# A nanobody against a Pseudonocardia anti-sigma factor antagonist

A methionine on one of the target's helices offers its long, flexible side chain to two aliphatic residues in the starting nanobody's CDR3. The target is an anti-sigma factor antagonist from Pseudonocardia, and the site around this methionine is mostly helical, mixing leucines, valines and threonines with several arginines.

Target sequence: MSAVDPARTPRPVPGRPPPSKARLREHTPRPGVTVLEVIGEIDLVEADAIRIRMTELLHRTHPERAVLDLSGVAFLGSHGLTAVVRASRAAGAAGVPLAGVTGPDNRAVIRPVRMTGLDRVITWFPDLSSALDPGPRV

Starting nanobody (VHH): EVQLVESGGGLVQPGGSLTLSCAASGSTDNIVFMAWYRQAPGKKRELVAGILLVDFPNYMDSVKGRFTISRDNAKNSVYLQMNSLRAEDTAVYYCAAILDEDLDRLYWGQGTLVTVSS

Predicted structure:
């Protein structure tokens, strides 16, 4: 037992929302494209929030394609990887293609994505503009 | 610290099947990803199949439909069922793991040889 456990998440207080380590932002930069941007840290609470928000967003907007933008994420650990998987599954259930954005040179996201093979399942781009205009596939 | 021990390699005819096993020991609570890599003589080691803690498998294209990765969390083990084996599948197969504490580091097993010979 340690006197302090920095990994412990604050327990929710009844009647109050639990503290969030990440901000979720939606936007529609083009007709038919819906973006969910994650800014901050993804822990267990945030991973579930991302799943719920993606599901609701896709149901409400019915886009031709969706983007999960992680450019504002400085660390992608097990909960972050879980969030990506759950967002991918939500998009699949909605019949909506999902792309990801890592941030340019954001190795804290790029490396876990490559090391775990998520780049074989989801198409990733360095920035949102690339994801919106991906160009011809080779 | 994690140790990985592979087993199940051997000699098999084209079209045959093998099951590879990898048992993890040590500090296994932090494992977030387990995978099989392979290395043929003179080639780079390549990711064959991987599986995240949430049972999310991925495969290289040439093995899709033939290989299945699975995980037994109670035994801290990962398996690779290899069906319809081809000569090009001949390689040393390595188990690998990534721990949550350092997602840039792969822990490696010693390798198990699979030979597919006509």
């Amino acid at each position: 037992m340690s006197a302090v456990d920095p990994a412990r998440t604050p327990r929710p207080v009844p009647g109050r929302p639990p503290p969030s380590k990440a901000r979720l932002r939606e936007h529609t930069p083009r007709p038919g494209v819906t973006v969910l941007e994650v800014i901050g840290e993804i822990d267990l609470v945030e991973a579930d929030a991302i799943r719920i928000r993606m599901t609701e967003l896709l149901h409400r907007t019915h886009p031709e394609r969706a983007v999960l933008d992680l450019s504002g994420v400085a660390f992608l650990g097990s909960h972050g990887l879980t969030a990506v998987v759950r967002a991918s599954r939500a998009a699949g259930a909605a019949g909506v293609p999902l792309a990801g954005v890592t941030g340019p040179d954001n190795r804290a996201v790029i490396r876990p994505v490559r090391m775990t093979g998520l780049d074989r399942v989801i198409t990733w781009f360095p920035d949102l503009s690339s994801a919106l205009d991906p160009g011809p596939r080779v | 610290e994690v140790q990985l021990v592979e087993s199940g390699g051997g000699l098999v005819q084209p079209g045959g099947s093998l099951t590879l096993s990898c048992a993890a020991s040590g500090s296994t609570d932090n494992i977030v990803f387990m995978a099989w890599y392979r290395q043929a003589p003179g080639k780079k080691r390549e990711l064959v199949a991987g599986i995240l803690l949430v049972d999310f498998p991925n495969y290289m294209d040439s093995v899709k439909g033939r290989f299945t990765i699975s995980r037994d969390n109670a035994k801290n083990s990962v398996y690779l069922q290899m069906n319809s084996l081809r000569a090009e599948d001949t390689a040393v197969y390595y188990c690998a793991a990534i721990l949550d504490e350092d997602l840039d580091r792969l822990y490696w097993g010693q390798g198990t040889l699979v030979t597919v010979s006509s």

Every structure and every verdict here comes from computation, with nothing measured at the bench. Residues are numbered sequentially along each chain, without an antibody numbering scheme.

In the starting model, the binder's CDR2 lays L52, V54 and F56 over a largely nonpolar patch that includes target L81, V85 and L118. CDR1 touches target S78 and T116, framework residue L47 meets target R120, and CDR3 reaches target G77, S78, R111, P112 and the methionine, M115. Each variant is made from the best design so far, the incumbent, and compared with it.

## 1. F33L

The CDR1 change F33L gives a poorer predicted binder than the starting design. Binder F33 rests against target T116, and with leucine there the model cannot place the nanobody with confidence. A branched side chain may be a poor substitute for the broad, flat ring. F33 stays.

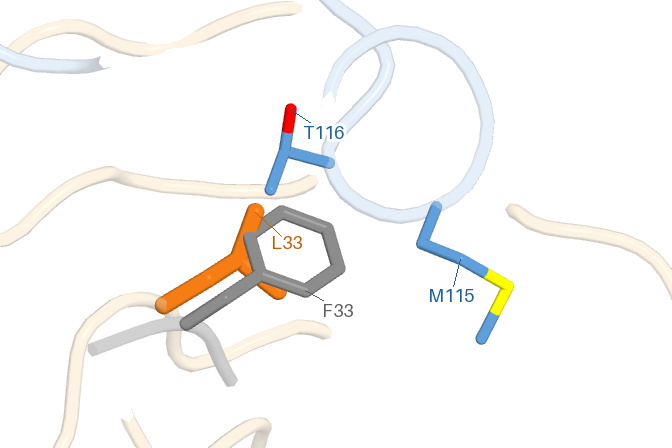
F33L beside target M115 and T116, with the old side chain in gray, the new one in orange and target residues in blue. Throughout, dashed lines are the polar contacts of just the one model drawn; the text follows the consensus of the predictions, so the two can differ.

## 2. F33T+N58L

With F33T+N58L, computed binding goes down sharply. In the incumbent, CDR2 residue N58 hydrogen-bonds to the backbone of target T116 and lies against G117. Leucine's side chain cannot make that bond, and threonine at binder position 33 removes the ring from the same neighborhood. No reliable pose emerges, and either change could be responsible.

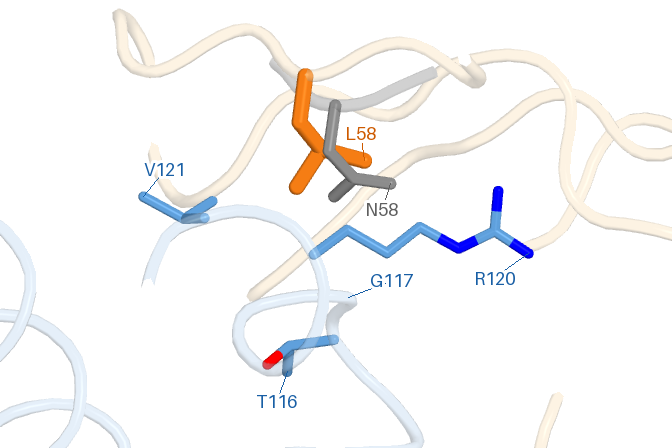
N58L with target T116, G117, R120 and V121.

## 3. I98L+L106I

I98L+L106I leaves computed binding about where it was. Both CDR3 positions press against target M115 before and after the exchange of isomers. A flexible methionine can plausibly adapt to either branching pattern. The starting design remains the incumbent.

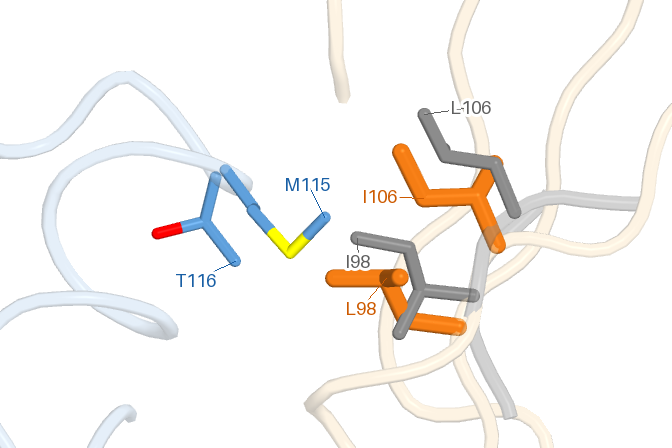
I98L+L106I near target M115 and T116.

## 4. N58Y

The N58Y variant is less likely to bind, by the model, and is set aside. It has no dependable pose from which to read new contacts. Tyrosine can donate a hydrogen bond, but its hydroxyl sits much farther out than the asparagine amide, so it probably cannot reproduce the link to the backbone of target T116.

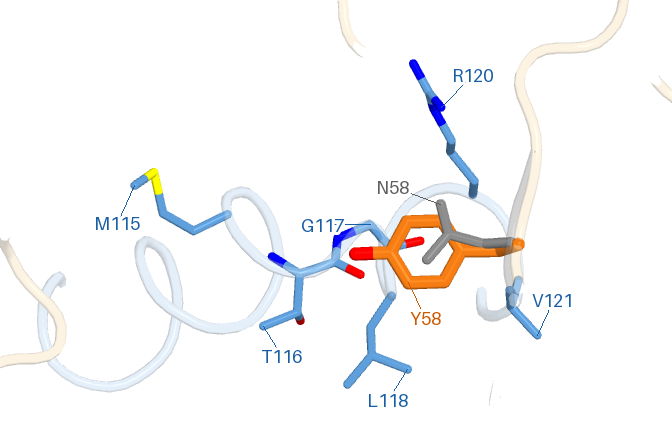
N58Y laid onto the earlier design's pose, among target M115, T116, G117, L118, R120 and V121.

## 5. L52I

L52I, in CDR2, makes a better predicted binder and becomes the incumbent. Leucine touches target L81, T116 and L118; isoleucine keeps the last two and trades L81 for V85.

Its neighbors adjust too. Binder L53 now meets target T82, binder D55 forms a salt bridge with target R89, and binder F56 reaches target S88, while binder V54 gives up target V85. Moving the branch closer to the backbone seems to reseat the loop, so the benefit may be spread over several residues.

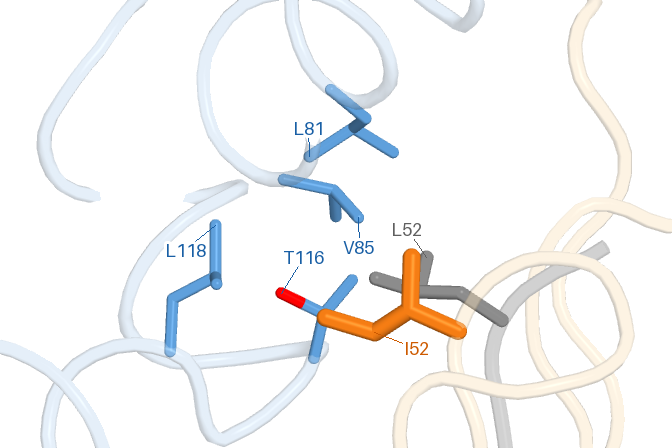
L52I among target L81, V85, T116 and L118.

## 6. I52S

Computed binding falls steeply with I52S. The incumbent's isoleucine fits against target V85, T116 and L118, whereas the serine variant has no trustworthy placement. A small polar side chain would probably leave this greasy surface poorly covered. I52 is retained.

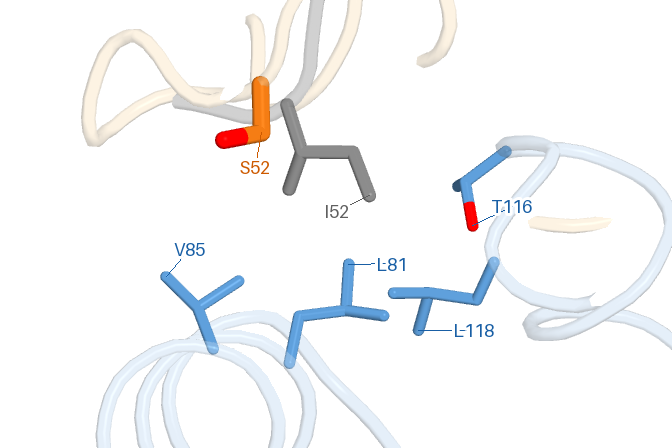
I52S laid onto the earlier design's pose, with target L81, V85, T116 and L118.

## 7. I52H+D55Y

I52H+D55Y is a much poorer predicted binder, and the model settles on no convincing complex. Histidine brings a polar ring to the nonpolar seat of binder I52. Tyrosine removes the charge from binder D55, which holds target R89 by a salt bridge as well as a backbone hydrogen bond. Both are plausible costs that this variant cannot separate.

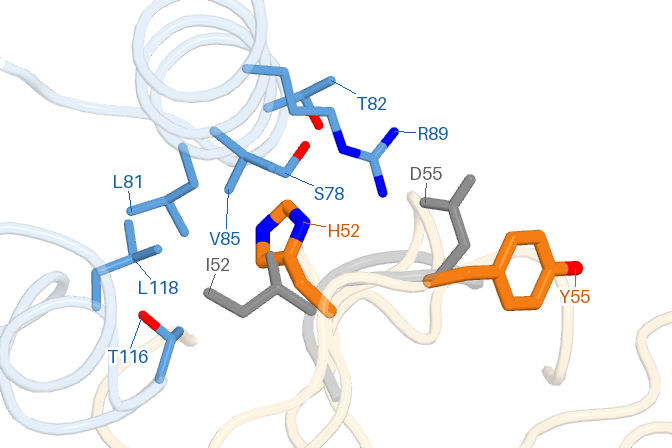
I52H+D55Y with target residues including L81, V85, R89, T116 and L118.

## 8. F56Q+D100T

By the model, F56Q+D100T is far less likely to bind. The incumbent's F56 spreads across target V85, S88, R89, L118 and V121, and its CDR3 residue D100 hydrogen-bonds to the side chain and backbone of target S78. Glutamine lacks the ring's hydrophobic face, and threonine lacks the carboxylate. With no reliable pose and two changes at once, the share of each is unknown.

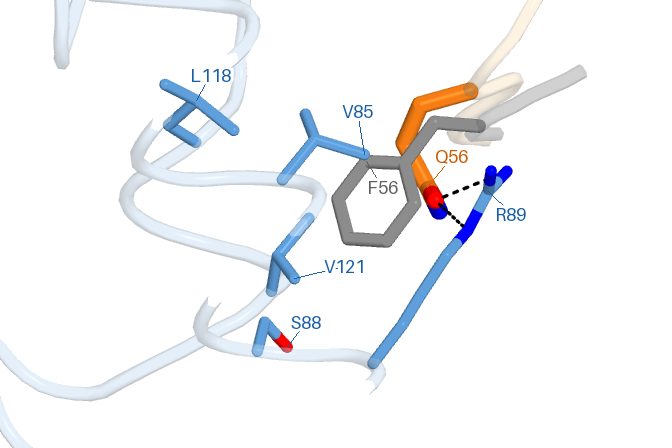
F56Q facing target V85, S88, R89, L118 and V121.

## 9. I98L+L106N

I98L+L106N is about as likely to bind as the incumbent, by the model. Binder L98 keeps the contact with target M115, while N106 only grazes it. Close packing from position 106 thus appears dispensable, at least while position 98 covers the methionine. Neither change is carried forward.

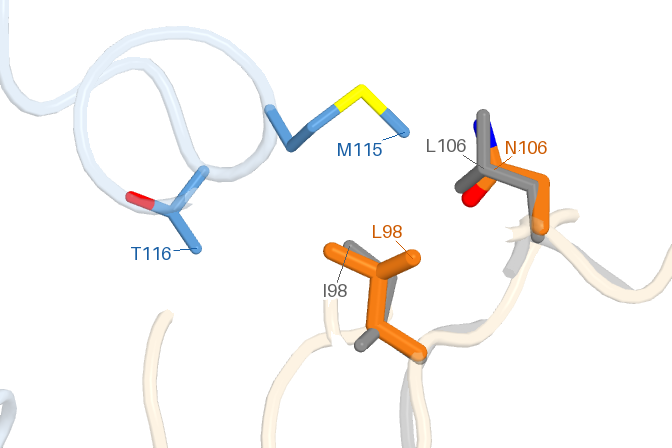
I98L+L106N beside target M115 and T116.

## 10. V32N+L106Y

V32N+L106Y sends computed binding far down. In CDR1, N32 keeps valine's contact with target S78 and adds a hydrogen bond to it. Binder Y106 stays on target M115 and bonds to its backbone. Elsewhere, binder I52 exchanges target T116 for L81, and binder F56 loses target S88 and V121.

The new hydrogen bonds may not repay the cost of stripping water from polar groups and disturbing CDR2, although neither change is tested alone.

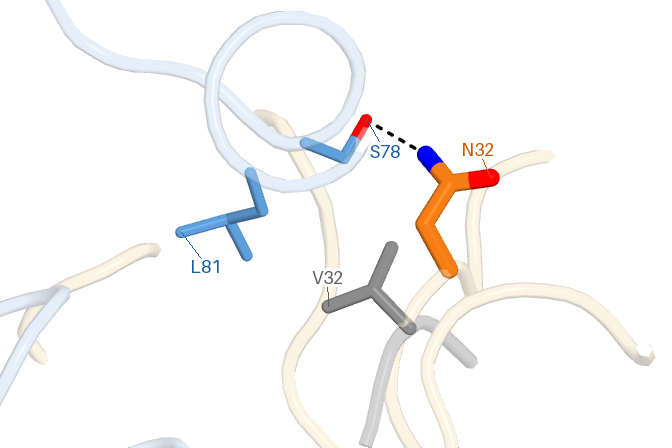
V32N next to target S78 and L81.

## 11. N58Q+D100Q

The pair N58Q+D100Q yields a far poorer predicted binder, whose position on the target is uncertain. In the incumbent, N58 bonds to the backbone of target T116 and touches G117 and R120, while binder D100 bonds to target S78. Glutamine lengthens each side chain by one carbon and also neutralizes position 100. The extra reach could spoil hydrogen-bond geometry at either place.

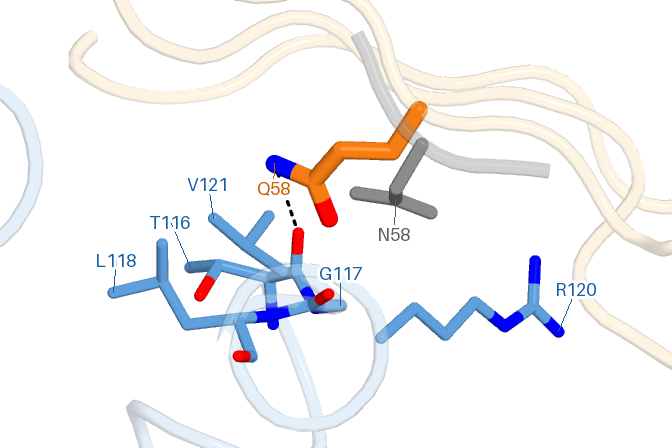
N58Q with target T116, G117, L118, R120 and V121.

## 12. L103E

Computed binding goes down with L103E in CDR3. Leucine spans target G77, L81 and P112, but glutamate touches F75 and G77 instead, and binder D104 no longer lies against target R111. A carboxylate is probably ill suited to the nonpolar surface that leucine covers. The incumbent still carries only L52I.

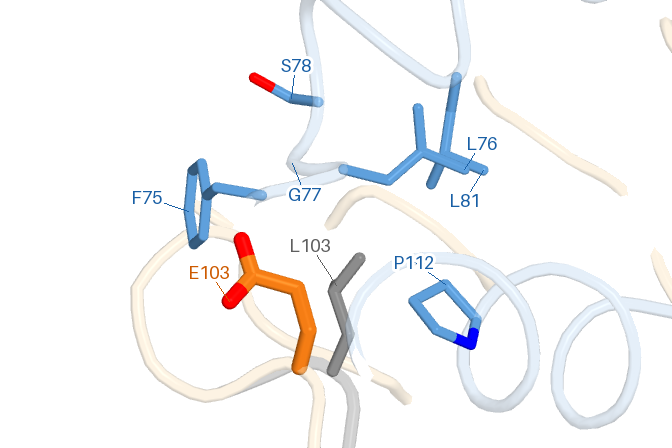
L103E among target F75, L76, G77, S78, L81 and P112.

## 13. F33S

F33S makes the nanobody much less likely to bind, by the model. Serine still touches target T116, and the backbone of binder D104 gains a hydrogen bond to target R111. However, binder F56 loses target S88 and binder L103 loses target L81. Taken with F33L, this suggests that the ring helps support the wider interface beyond its own contact.

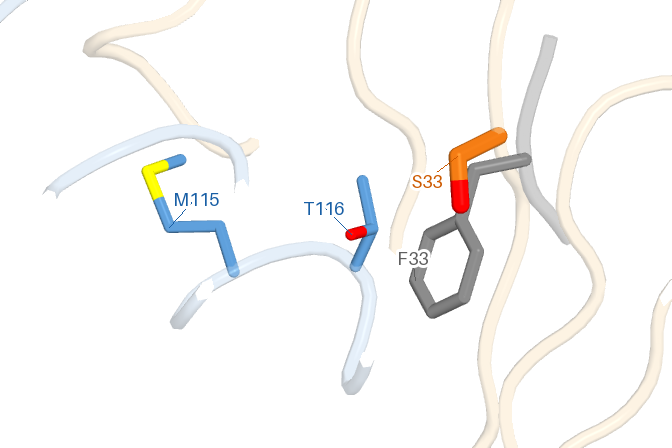
F33S beside target M115 and T116.

## 14. L53F+D104N

With L53F+D104N, computed binding goes up sharply, and both changes join L52I in the new incumbent. In CDR2, F53 keeps leucine's contact with target T82 and extends to L81. In CDR3, N104 stays against target R111, replacing the salt bridge with hydrogen bonds from its own backbone and side chain. Binder D100, meanwhile, loses its hydrogen bonds and close packing with target S78.

Wider hydrophobic coverage, a better fit to the arginine, or both could explain the gain; no variant isolates either change.

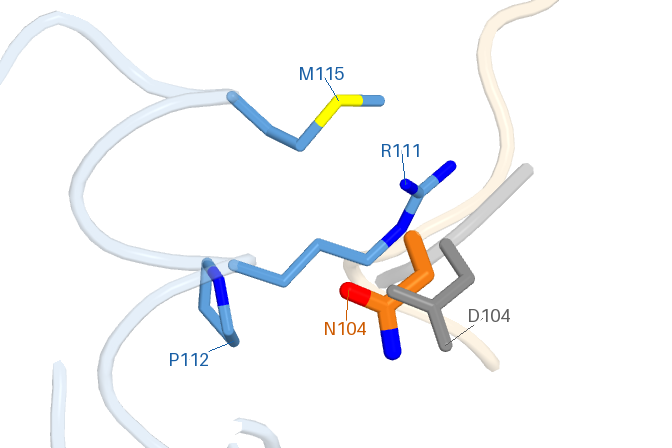
D104N with target R111, P112 and M115.

## 15. D55R

D55R is a much poorer predicted binder than the new incumbent. The salt bridge and backbone hydrogen bond to target R89 disappear, and the introduced arginine finds no lasting partner. Binder F53 also loses target L81, and binder F56 loses target S88 and V121. Repulsion between the two arginines plausibly loosens this stretch of CDR2, and D55 stays.

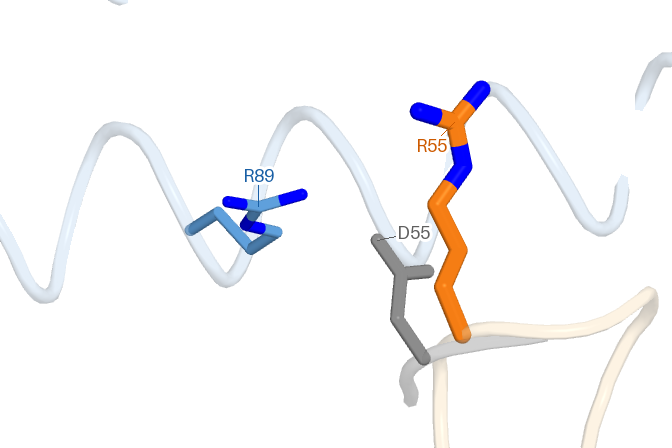
D55R and target R89.

## 16. P57L

The CDR2 change P57L lowers computed binding and is not kept. Proline and leucine alike only brush target V121, so the contacts do not explain the result. One possibility is that proline's restricted backbone helps hold the neighboring binder residues F56 and N58 in place.

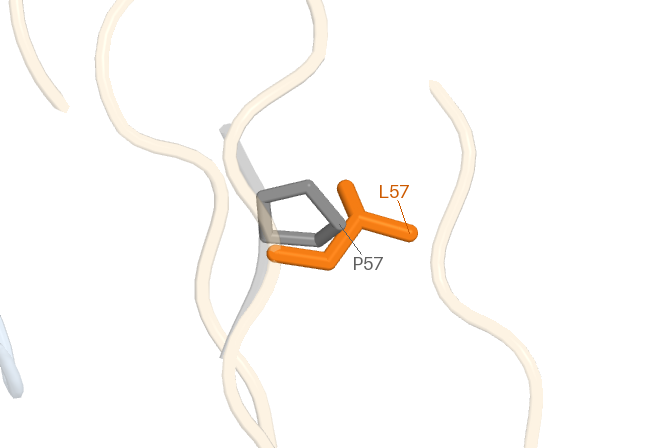
P57L, with no target residue near enough to be drawn.

## 17. D100S+L106D

D100S+L106D is far less likely to bind, by the model, and gives no credible pose. In the incumbent, D100 hardly reaches target S78, whereas binder L106 sits on target M115. A negative charge beside the methionine is a reasonable suspect, since neutral asparagine was tolerated at 106 in an earlier pair. A role for D100 in shaping CDR3 cannot be excluded.

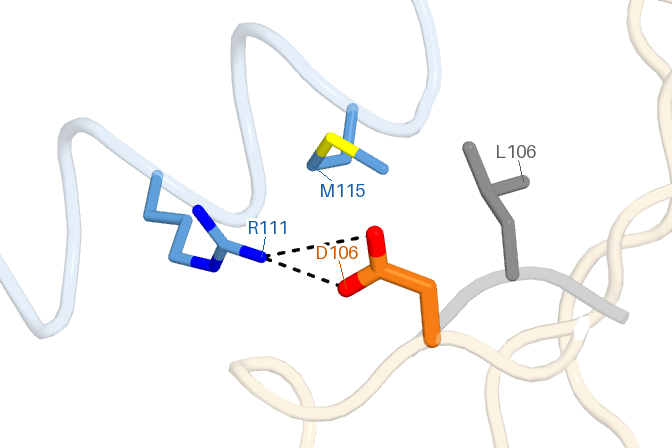
L106D near target R111 and M115.

## 18. F56W

F56W brings a large drop in computed binding. Tryptophan keeps the contacts with target V85, S88, R89 and V121 but misses L118. Binder F53 also loses target L81, while binder V32 picks up target S78. The larger ring may sit less deeply in the patch and displace the loop. The incumbent keeps F56.

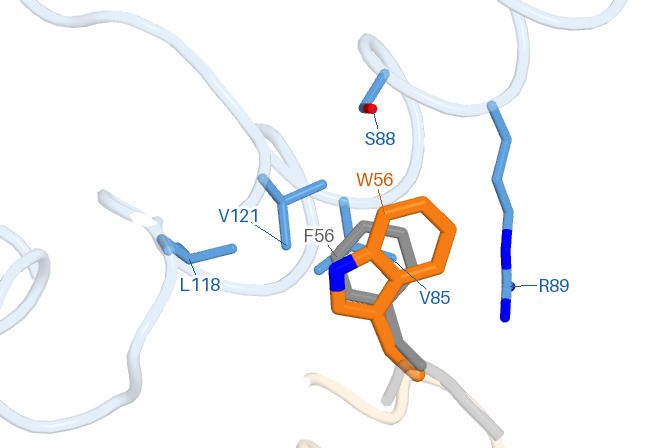
F56W against target V85, S88, R89, L118 and V121.

## The resulting design

The best design overall is L52I+L53F+D104N, a far better predicted binder than the starting nanobody, with a confidently modelled interface.

Final sequence: EVQLVESGGGLVQPGGSLTLSCAASGSTDNIVFMAWYRQAPGKKRELVAGIIFVDFPNYMDSVKGRFTISRDNAKNSVYLQMNSLRAEDTAVYYCAAILDEDLNRLYWGQGTLVTVSS

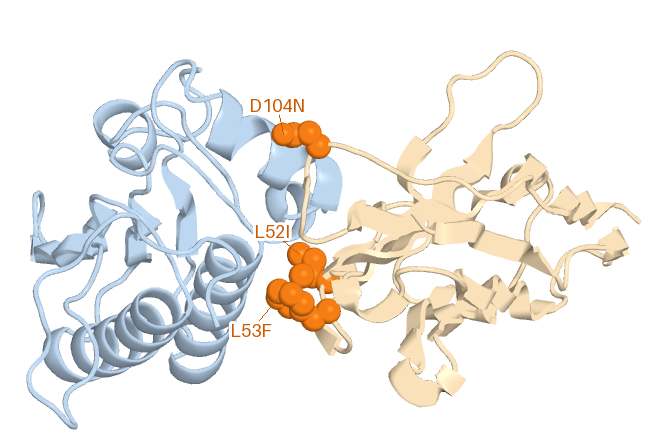
The whole final complex, with the target in pale blue, the binder in pale orange and the side chains that differ from the start as orange spheres.

## What this target wants from a binder

The predictions favor a closely fitted hydrophobic CDR2 over target L81, T82, V85, L118 and V121. That means isoleucine at binder position 52 and phenylalanine at 56, with phenylalanine at 53 supported as part of a pair. Around this core they favor aspartate at 55 facing target R89, proline at 57, and the short amide of N58 against the backbone of target T116. CDR1 does best with an aromatic ring at 33. Binder V32 on target L81 and binder L47 on target R120 complete this side, though neither is tested alone.

In CDR3, the model favors leucine at 103 against target G77, L81 and P112. Alongside F53, a neutral asparagine at 104 suits target R111 without a salt bridge. The contact with target M115 is more forgiving, accepting either arrangement of leucine and isoleucine at binder positions 98 and 106.

The predictions argue against smaller side chains at binder position 33, serine at 52, a positive charge at 55, tryptophan at 56, tyrosine at 58 and a negative charge at 103. Added hydrogen bonds are no guarantee of better computed binding: the favored designs keep CDR2 seated on the target's nonpolar patch.